The target is an anti-sigma factor antagonist from Bacteroidia, or possibly one domain of it. Its sequence is: MLKTERVGDNLWRSTIEGTDRLNVTIAATIKEQLSEQLVNCGYNLVLDFQNIRFIDSTGIGVLISALKAARENNGNFQLANVNKEVFSLLSLMKLDKVFDFSK

The binder is a nanobody, numbered sequentially rather than by an antibody scheme. It starts as: QVQLVETGGGLVQAGGSLRLSCAASGRSISSFGIAWFRQAPGTEREFVALIRKDGRTDYADSVKGRFVISRDNDKNMAYLQMNSLKSEDTAIYYCGAISVVLEGGYGNPILYDYWGQGTQVTVSS

Predicted structure:
């Protein structure tokens, strides 16, 4: 479940809550919610991974879809609080230079 | 909603040239970046060349100076001119289309929206 709050001028942050995994079991739900939040936030959104310790290929597909949607609409989609294990997987898949990371 | 068909593959002697074509239907390629990838047996798809909507190009180091990617939006076609072919260029060549080029990852096949079926290129010594 995404919990979204405004954190600046034209900037929103969605936190993934209720799970420590972005995987095949919740990917469809998160994809749908994230698509809605991107539109509602004018395609300027930070997705907060503070509760996420694990991601699989299905979860990565959700993130790719969100990034493409933001870029298509001249927005900015960023990942925050990505732990070392998740970041290492993104790097292994050559996606570390594709996503924008916020601290 | 976009179909891509590669043609022009075949057998060619080392040092020779070959021109691949990527024909699109369903939508205009003017809406896409177009790339060529290749895959030899037992390997992953490898980036070869990209031409963006605005005509800017990028090439893999292994083909730079030998291969030229181009597009003809009026004919809904993209091309790969392959010169000075080497045995290591032997592979199935695929064209891929991407609606939004993600500059940090355009060499990653996971990011492409549509693919053709591929055309075989075999370079003999």
């Amino acid at each position: 479940m995404l919990k979204t709050e405004r954190v600046g001028d034209n900037l929103w942050r969605s936190t993934i809550e209720g799970t420590d995994r972005l995987n095949v079991t919740i990917a469809a739900t998160i994809k749908e919610q994230l698509s809605e939040q991107l539109v509602n936030c004018g395609y300027n959104l930070v997705l907060d991974f503070q509760n996420i310790r694990f991601i699989d290929s299905t979860g990565i597909g959700v993130l790719i879809s969100a990034l493409k949607a933001a870029r298509e609409n001249n927005g900015n989609f960023q990942l925050a609080n990505v732990n070392k294990e998740v970041f290492s997987l993104l790097s292994l898949m050559k996606l570390d230079k594709v996503f924008d990371f916020s601290k | 909603q976009v179909q891509l068909v590669e043609t022009g593959g075949g057998l060619v002697q080392a040092g020779g040239s070959l021109r691949l074509s990527c024909a699109a239907s369903g939508r205009s390629i003017s809406s896409f970046g177009i790339a060529w990838f290749r895959q030899a047996p037992g390997t992953e798809r490898e980036f070869v060349a990209l031409i963006r909507k605005d005509g800017r190009t990028d090439y893999a180091d292994s083909v730079k100076g030998r291969f030229v990617i181009s597009r003809d939006n009026d004919k809904n076609m993209a091309y790969l001119q392959m010169n000075s072919l080497k045995s290591e260029d032997t592979a199935i060549y695929y064209c891929g289309a991407i609606s939004v080029v993600l500059e940090g990852g355009y060499g990653n096949p996971i990011l492409y929206d549509y693919w053709g079926q591929g055309t075989q290129v075999t370079v003999s010594s």

The site combines the target's helical residues S57, I60, G61, I64, L67, K68, R71, E72 and M93 with its loop residues K94, L95, K97 and V98. All structures and binding changes here are computed, not measured. Each trial makes one or more swaps in the parent, the best design so far, and is judged against it.

Problem: Binder G105, in the CDR3 loop, grazes target V98. What does G105→P do?

Solution: The predicted effect is strongly negative, and no reliable pose emerges. Proline restricts the backbone, perhaps in a way this parent's loop cannot accommodate.

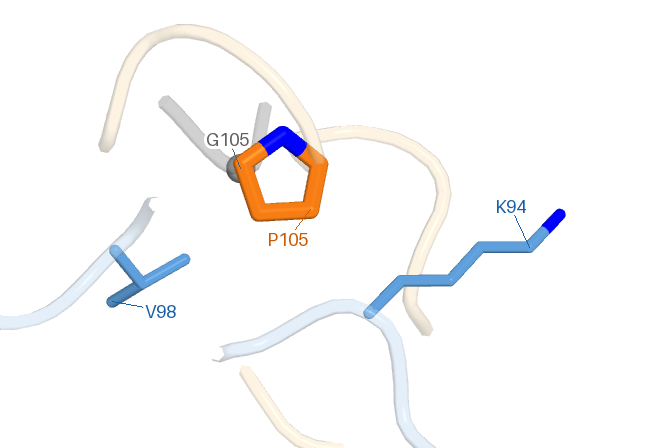
G105→P near target K94 and V98, with the old side chain gray, the new one orange and target residues blue. Here and below, any dashes link polar atoms that lie close in one sampled model; only those that persist from model to model count as bonds in the text.

Problem: Binder V100, also in CDR3, rests against target E72. How does V100→S fare?

Solution: This swap has a large negative predicted effect, leaving the binder's placement uncertain. Serine is smaller and polar, so it probably cannot replace valine's packing against the carbon portion of the glutamate.

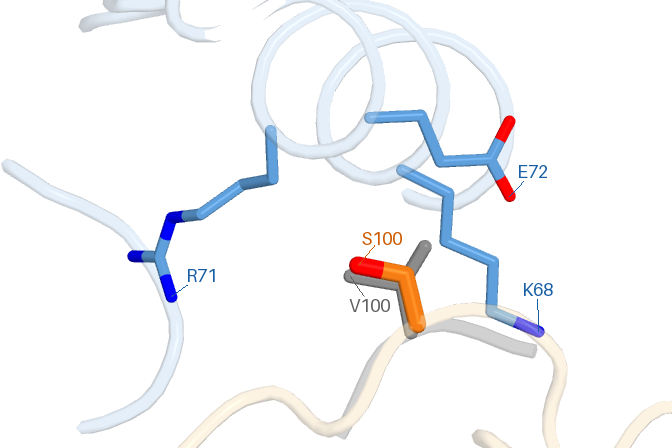
V100→S beside target K68, R71 and E72.

Problem: Binder G105 has only its faint contact with target V98. What about G105→W?

Solution: Sharply negative is the prediction, with no dependable pose. Tryptophan may be too bulky, or this parent may need glycine's flexibility, which would account for proline too.

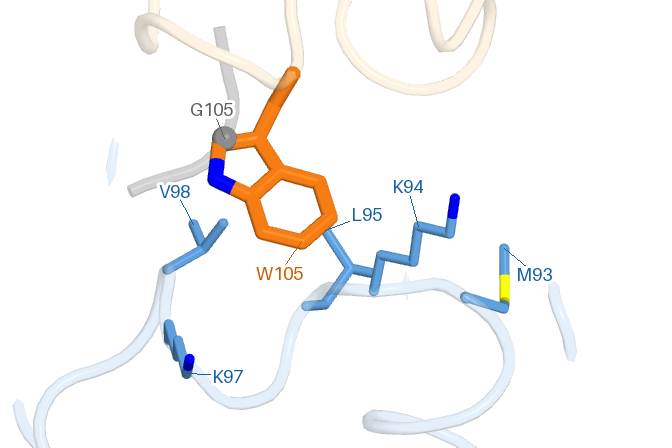
G105→W among target M93, K94, L95, K97 and V98.

Problem: Binder L102, in CDR3, lies against target L67, K68, R71 and V98. What follows from L102→F?

Solution: The predicted effect is about neutral, so the parent stays. Phenylalanine keeps the same partners, while binder S99 gains a hydrogen bond to target E72 and binder V100 reaches target R71. The ring seems to fit this patch without improving on leucine.

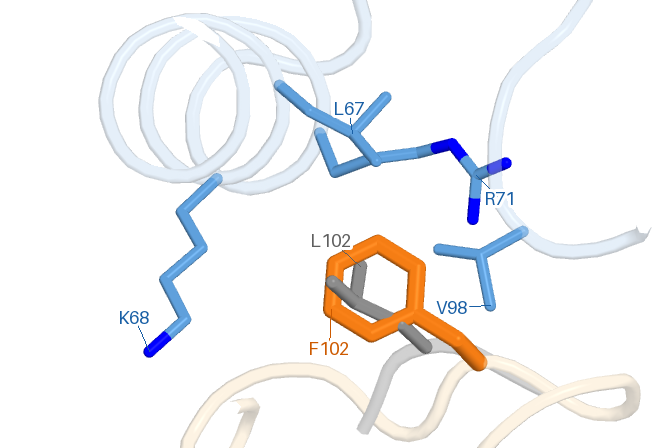
L102→F with target L67, K68, R71 and V98.

Problem: Binder G33 in CDR1, and I98 and Y106 in CDR3, make no steady contact with the target. What comes of G33→A/I98→V/Y106→L?

Solution: The predicted effect is positive, and all three swaps carry forward. Binder V98 just brushes target K68, while A33 and L106 still lack steady contacts. The benefit may come from how the loops sit, but this trial cannot assign it to any one swap.

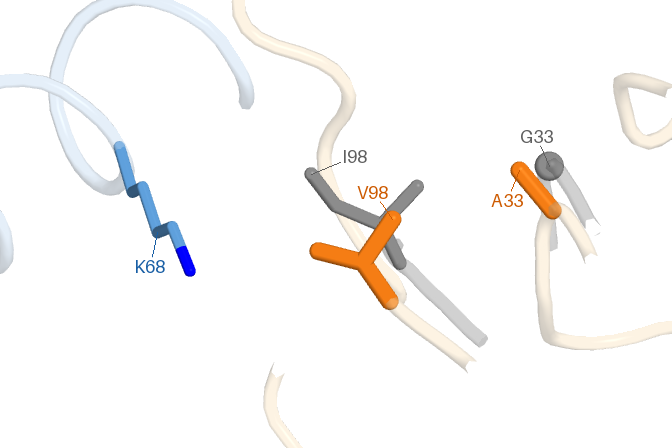
I98→V and G33→A, with target K68.

Problem: In the new parent's CDR3, L102 contacts target L67, K68 and V98, and E103 skims target R71. Binder L111 nestles against target I64, L95 and V98, and its backbone hydrogen-bonds to target K68. How does L102→P/E103→F/L111→F turn out?

Solution: Together they have a strongly negative predicted effect and give no trustworthy pose. Proline could distort the loop, a ring could crowd position 111, and losing glutamate removes a charge near the arginine. These possibilities cannot be separated.

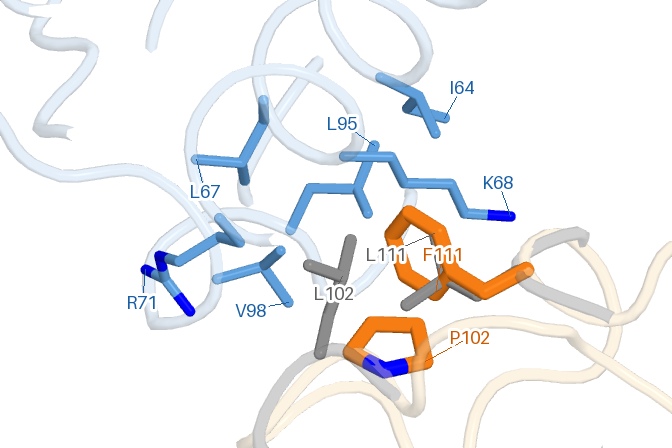
L102→P and L111→F overlaid on the parent's pose, with target I64, L67, K68, R71, L95 and V98.

Problem: Alongside L102 and its patch, binder I110 touches target L95, and binder D113 forms a salt bridge with target K68. What happens with the CDR3 swaps L102→M/I110→Y/D113→T?

Solution: Again the predicted effect is large and negative, with the pose unresolved. Threonine cannot form the salt bridge, and tyrosine brings a bulky, partly polar group to a nonpolar contact, though any of the swaps could be responsible.

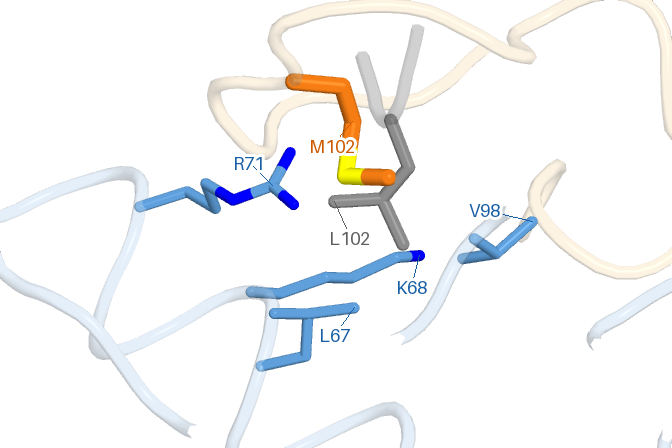
L102→M overlaid on the parent's pose, with target L67, K68, R71 and V98.

Problem: Binder L102 still meets target L67, K68 and V98. What does L102→M do alone?

Solution: Its predicted effect is strongly negative. Methionine keeps K68 but loses L67 and V98, although binder V100 picks up target R71. A flexible, unbranched chain apparently fills this hydrophobic patch less well than leucine. This swap could have been enough to explain the previous trial.

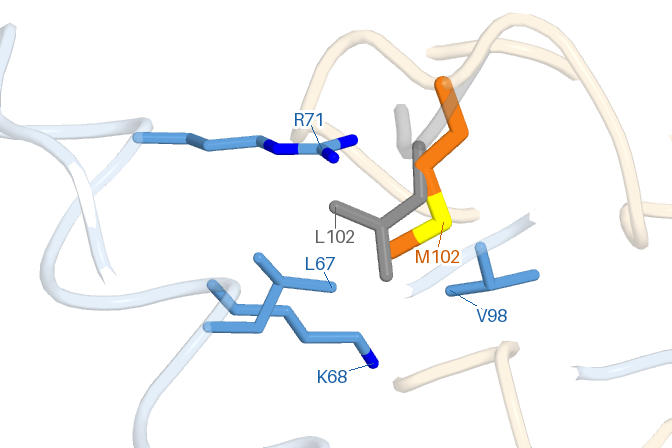
L102→M beside target L67, K68, R71 and V98.

Problem: Starting from the same leucine and the same contacts, where does L102→Y lead?

Solution: To a negative predicted effect, milder than methionine's. Tyrosine lies on target L67, R71 and V98 but leaves K68. Binder I110 gains target I64, yet binder L111 loses I64 and L95, binder V100 loses K68, and binder D113 comes close to the like-charged target E72. Since phenylalanine was tolerated, the added hydroxyl may be displacing the loop, although that comparison involves a different parent.

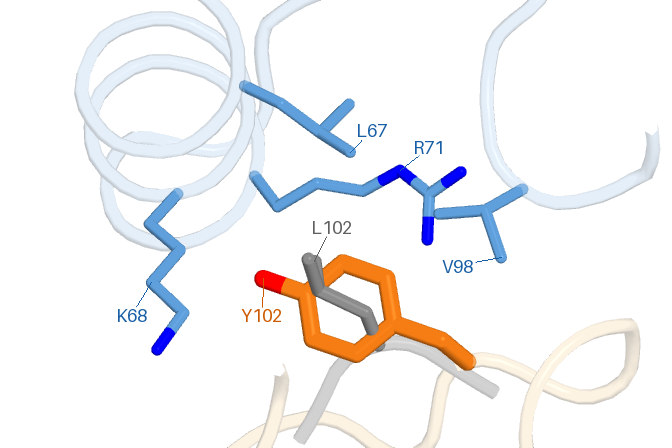
L102→Y with target L67, K68, R71 and V98.

Problem: Binder V100 now sits against target K68 and E72. What is the result of V100→R?

Solution: The predicted effect is heavily negative, and no convincing pose is found. Arginine could in principle pair with E72, but it also brings a long, positive side chain near target K68 and R71. As with serine, losing compact nonpolar packing may be the cost.

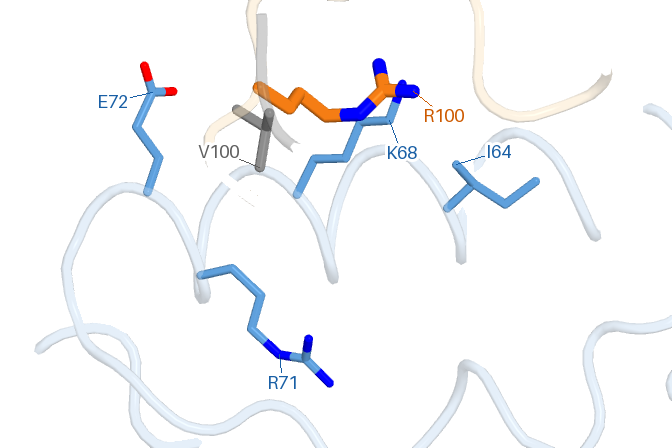
V100→R overlaid on the parent's pose, with target I64, K68, R71 and E72.

Problem: Binder T57, in CDR2, has no steady target contact, L102 covers target L67, K68 and V98, and I110 meets target L95. How does T57→I/L102→F/I110→F compare?

Solution: A large negative effect is predicted. Binder I57 remains without a steady partner, F102 keeps leucine's contacts and adds target R71, and binder V100 also reaches R71. Binder F110 trades L95 for target I60, G61, I64 and M93. The contacts do not explain the drop, and they show that touching more of the target need not help.

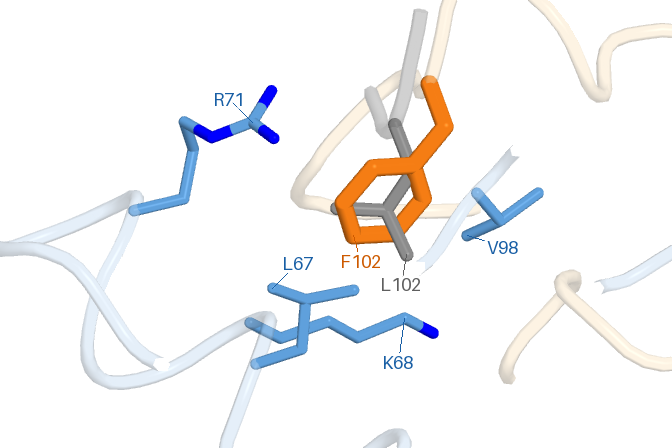
L102→F against target L67, K68, R71 and V98.

Problem: In the parent carrying A33, V98 and L106, binder G105 still only grazes target V98. What does G105→P do here?

Solution: The predicted effect is strongly positive, and this becomes the parent. Proline lightly touches target K94, K97 and V98. Binder I110 gains target I64, while binder L102 loses target V98. With such faint new contacts, proline probably acts by holding the loop in a favorable shape. The same swap had the opposite effect in the first trial, so its value depends on one or more of the three swaps adopted since.

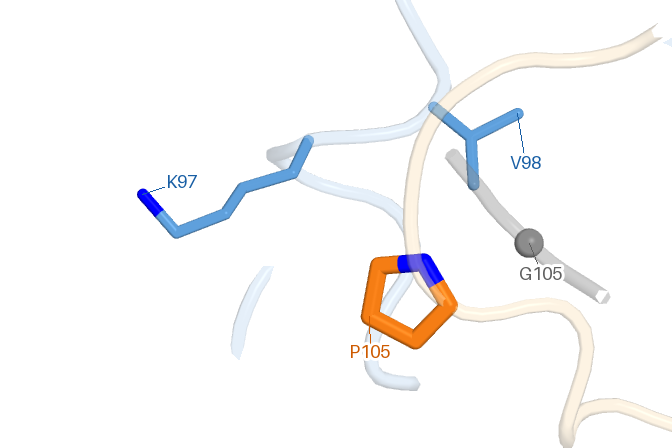
G105→P near target K97 and V98.

Problem: Binder A33, in CDR1, makes no steady contact with the target. What happens on reverting it with A33→G?

Solution: Strongly negative, by prediction, though glycine makes no steady contact either. This isolates one of the earlier three swaps and shows that it matters in the current parent. Alanine's methyl group or stiffer backbone may support the binding loops from within the nanobody.

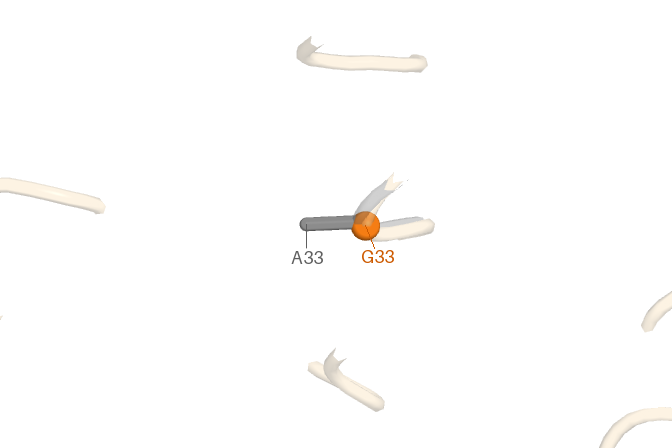
A33→G, with the parent overlaid on the variant's pose and no target residue close enough to draw.

Problem: Binder V100 now packs against target K68, R71 and E72. How does V100→E fare?

Solution: The predicted effect is negative. Glutamate holds no steady contact, and neighboring binder V101 takes over the packing against all three residues. Repulsion from E72 may contribute, but serine and arginine also lost ground here, suggesting that this spot prefers a small nonpolar group to either charge.

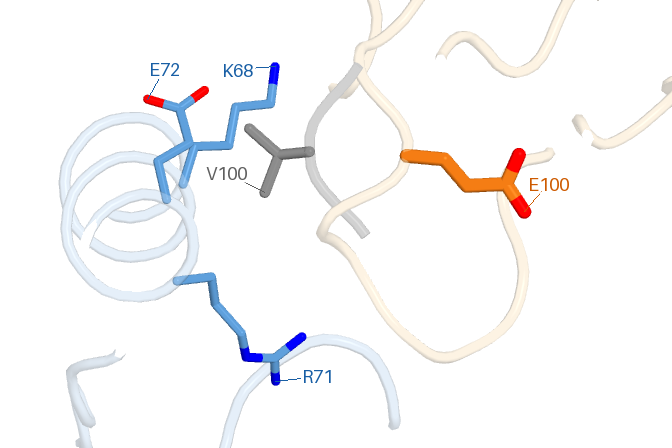
V100→E beside target K68, R71 and E72.

Problem: Binder V101, in CDR3, makes a backbone hydrogen bond to target R71. Binder I110 contacts target I64 and L95, while L111 contacts target I64, L95 and V98 and keeps its backbone bond to K68. What follows from V101→E/I110→F/L111→Y?

Solution: The combination has a large negative predicted effect and no credible pose. Adjacent aromatic rings may overfill the hydrophobic surface, though the new charge at 101 could also be to blame.

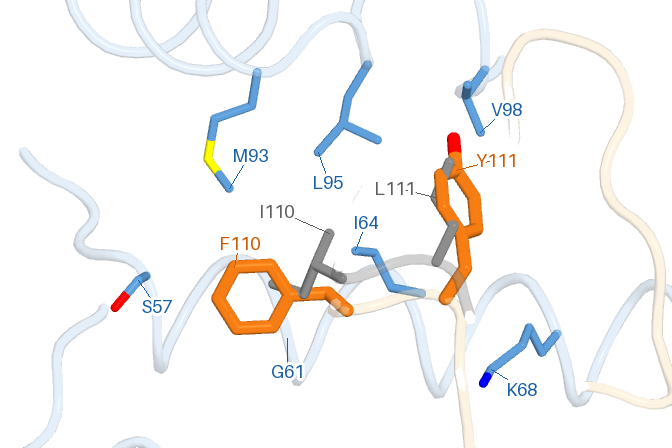
I110→F and L111→Y with target S57, G61, I64, K68, M93, L95 and V98.

Problem: Binder V98 brushes target K68, and binder V101 has its backbone bond to target R71. Binder N108, also in CDR3, hydrogen-bonds to the backbone of target M93 and leans on target L95. What does V98→I/V101→S/N108→L bring?

Solution: Its predicted effect is strongly negative. Binder I98 packs against K68, but S101 only skims R71. Binder L108 lies on target K94 and L95 without the hydrogen bond, and binder L111 loses target L95 and V98. Lost hydrogen bonds and looser packing are plausible causes, with no single swap isolated.

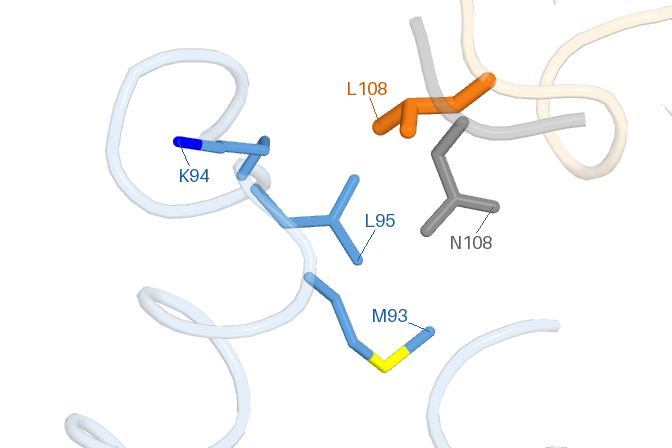
N108→L beside target M93, K94 and L95.

The best design overall carries G33→A/I98→V/G105→P/Y106→L. It is predicted to bind far better than the start, with a confidently modelled interface. Its sequence is: QVQLVETGGGLVQAGGSLRLSCAASGRSISSFAIAWFRQAPGTEREFVALIRKDGRTDYADSVKGRFVISRDNDKNMAYLQMNSLKSEDTAIYYCGAVSVVLEGPLGNPILYDYWGQGTQVTVSS

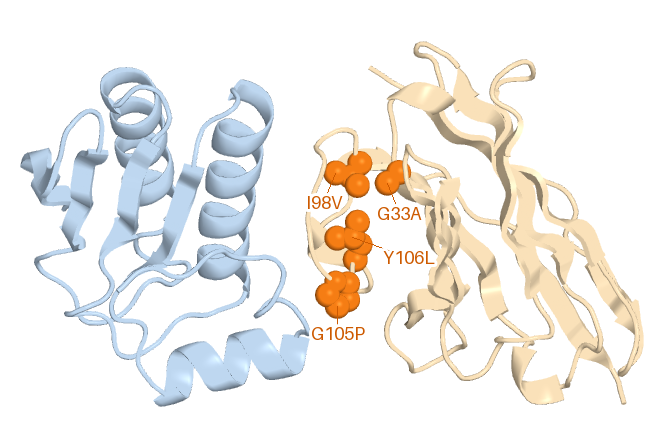
The whole final complex, with the target pale blue, the binder pale orange and side chains that differ from the start as orange spheres.

Against this target, the predictions favor a CDR3 that packs with moderate-sized aliphatic side chains. Binder V100 suits the stems of target K68, R71 and E72, and L102 suits target L67 and K68, with phenylalanine tolerated in the starting design. Binder I110 and L111 cover target I64 and L95, with L111 also reaching target V98. The favored polar contacts are binder D113's salt bridge to target K68, N108's hydrogen bond to the backbone of target M93, and backbone bonds from binder V101 to target R71 and from L111 to K68.

Loop support appears to matter as well: the predictions favor alanine at binder 33, and proline at 105 in the background of binder A33, V98 and L106. They disfavor polar or charged residues at 100 and methionine or tyrosine at 102. Aromatics at 110 or 111 and the loss of N108 or D113 also look risky, though these were tried only in combination.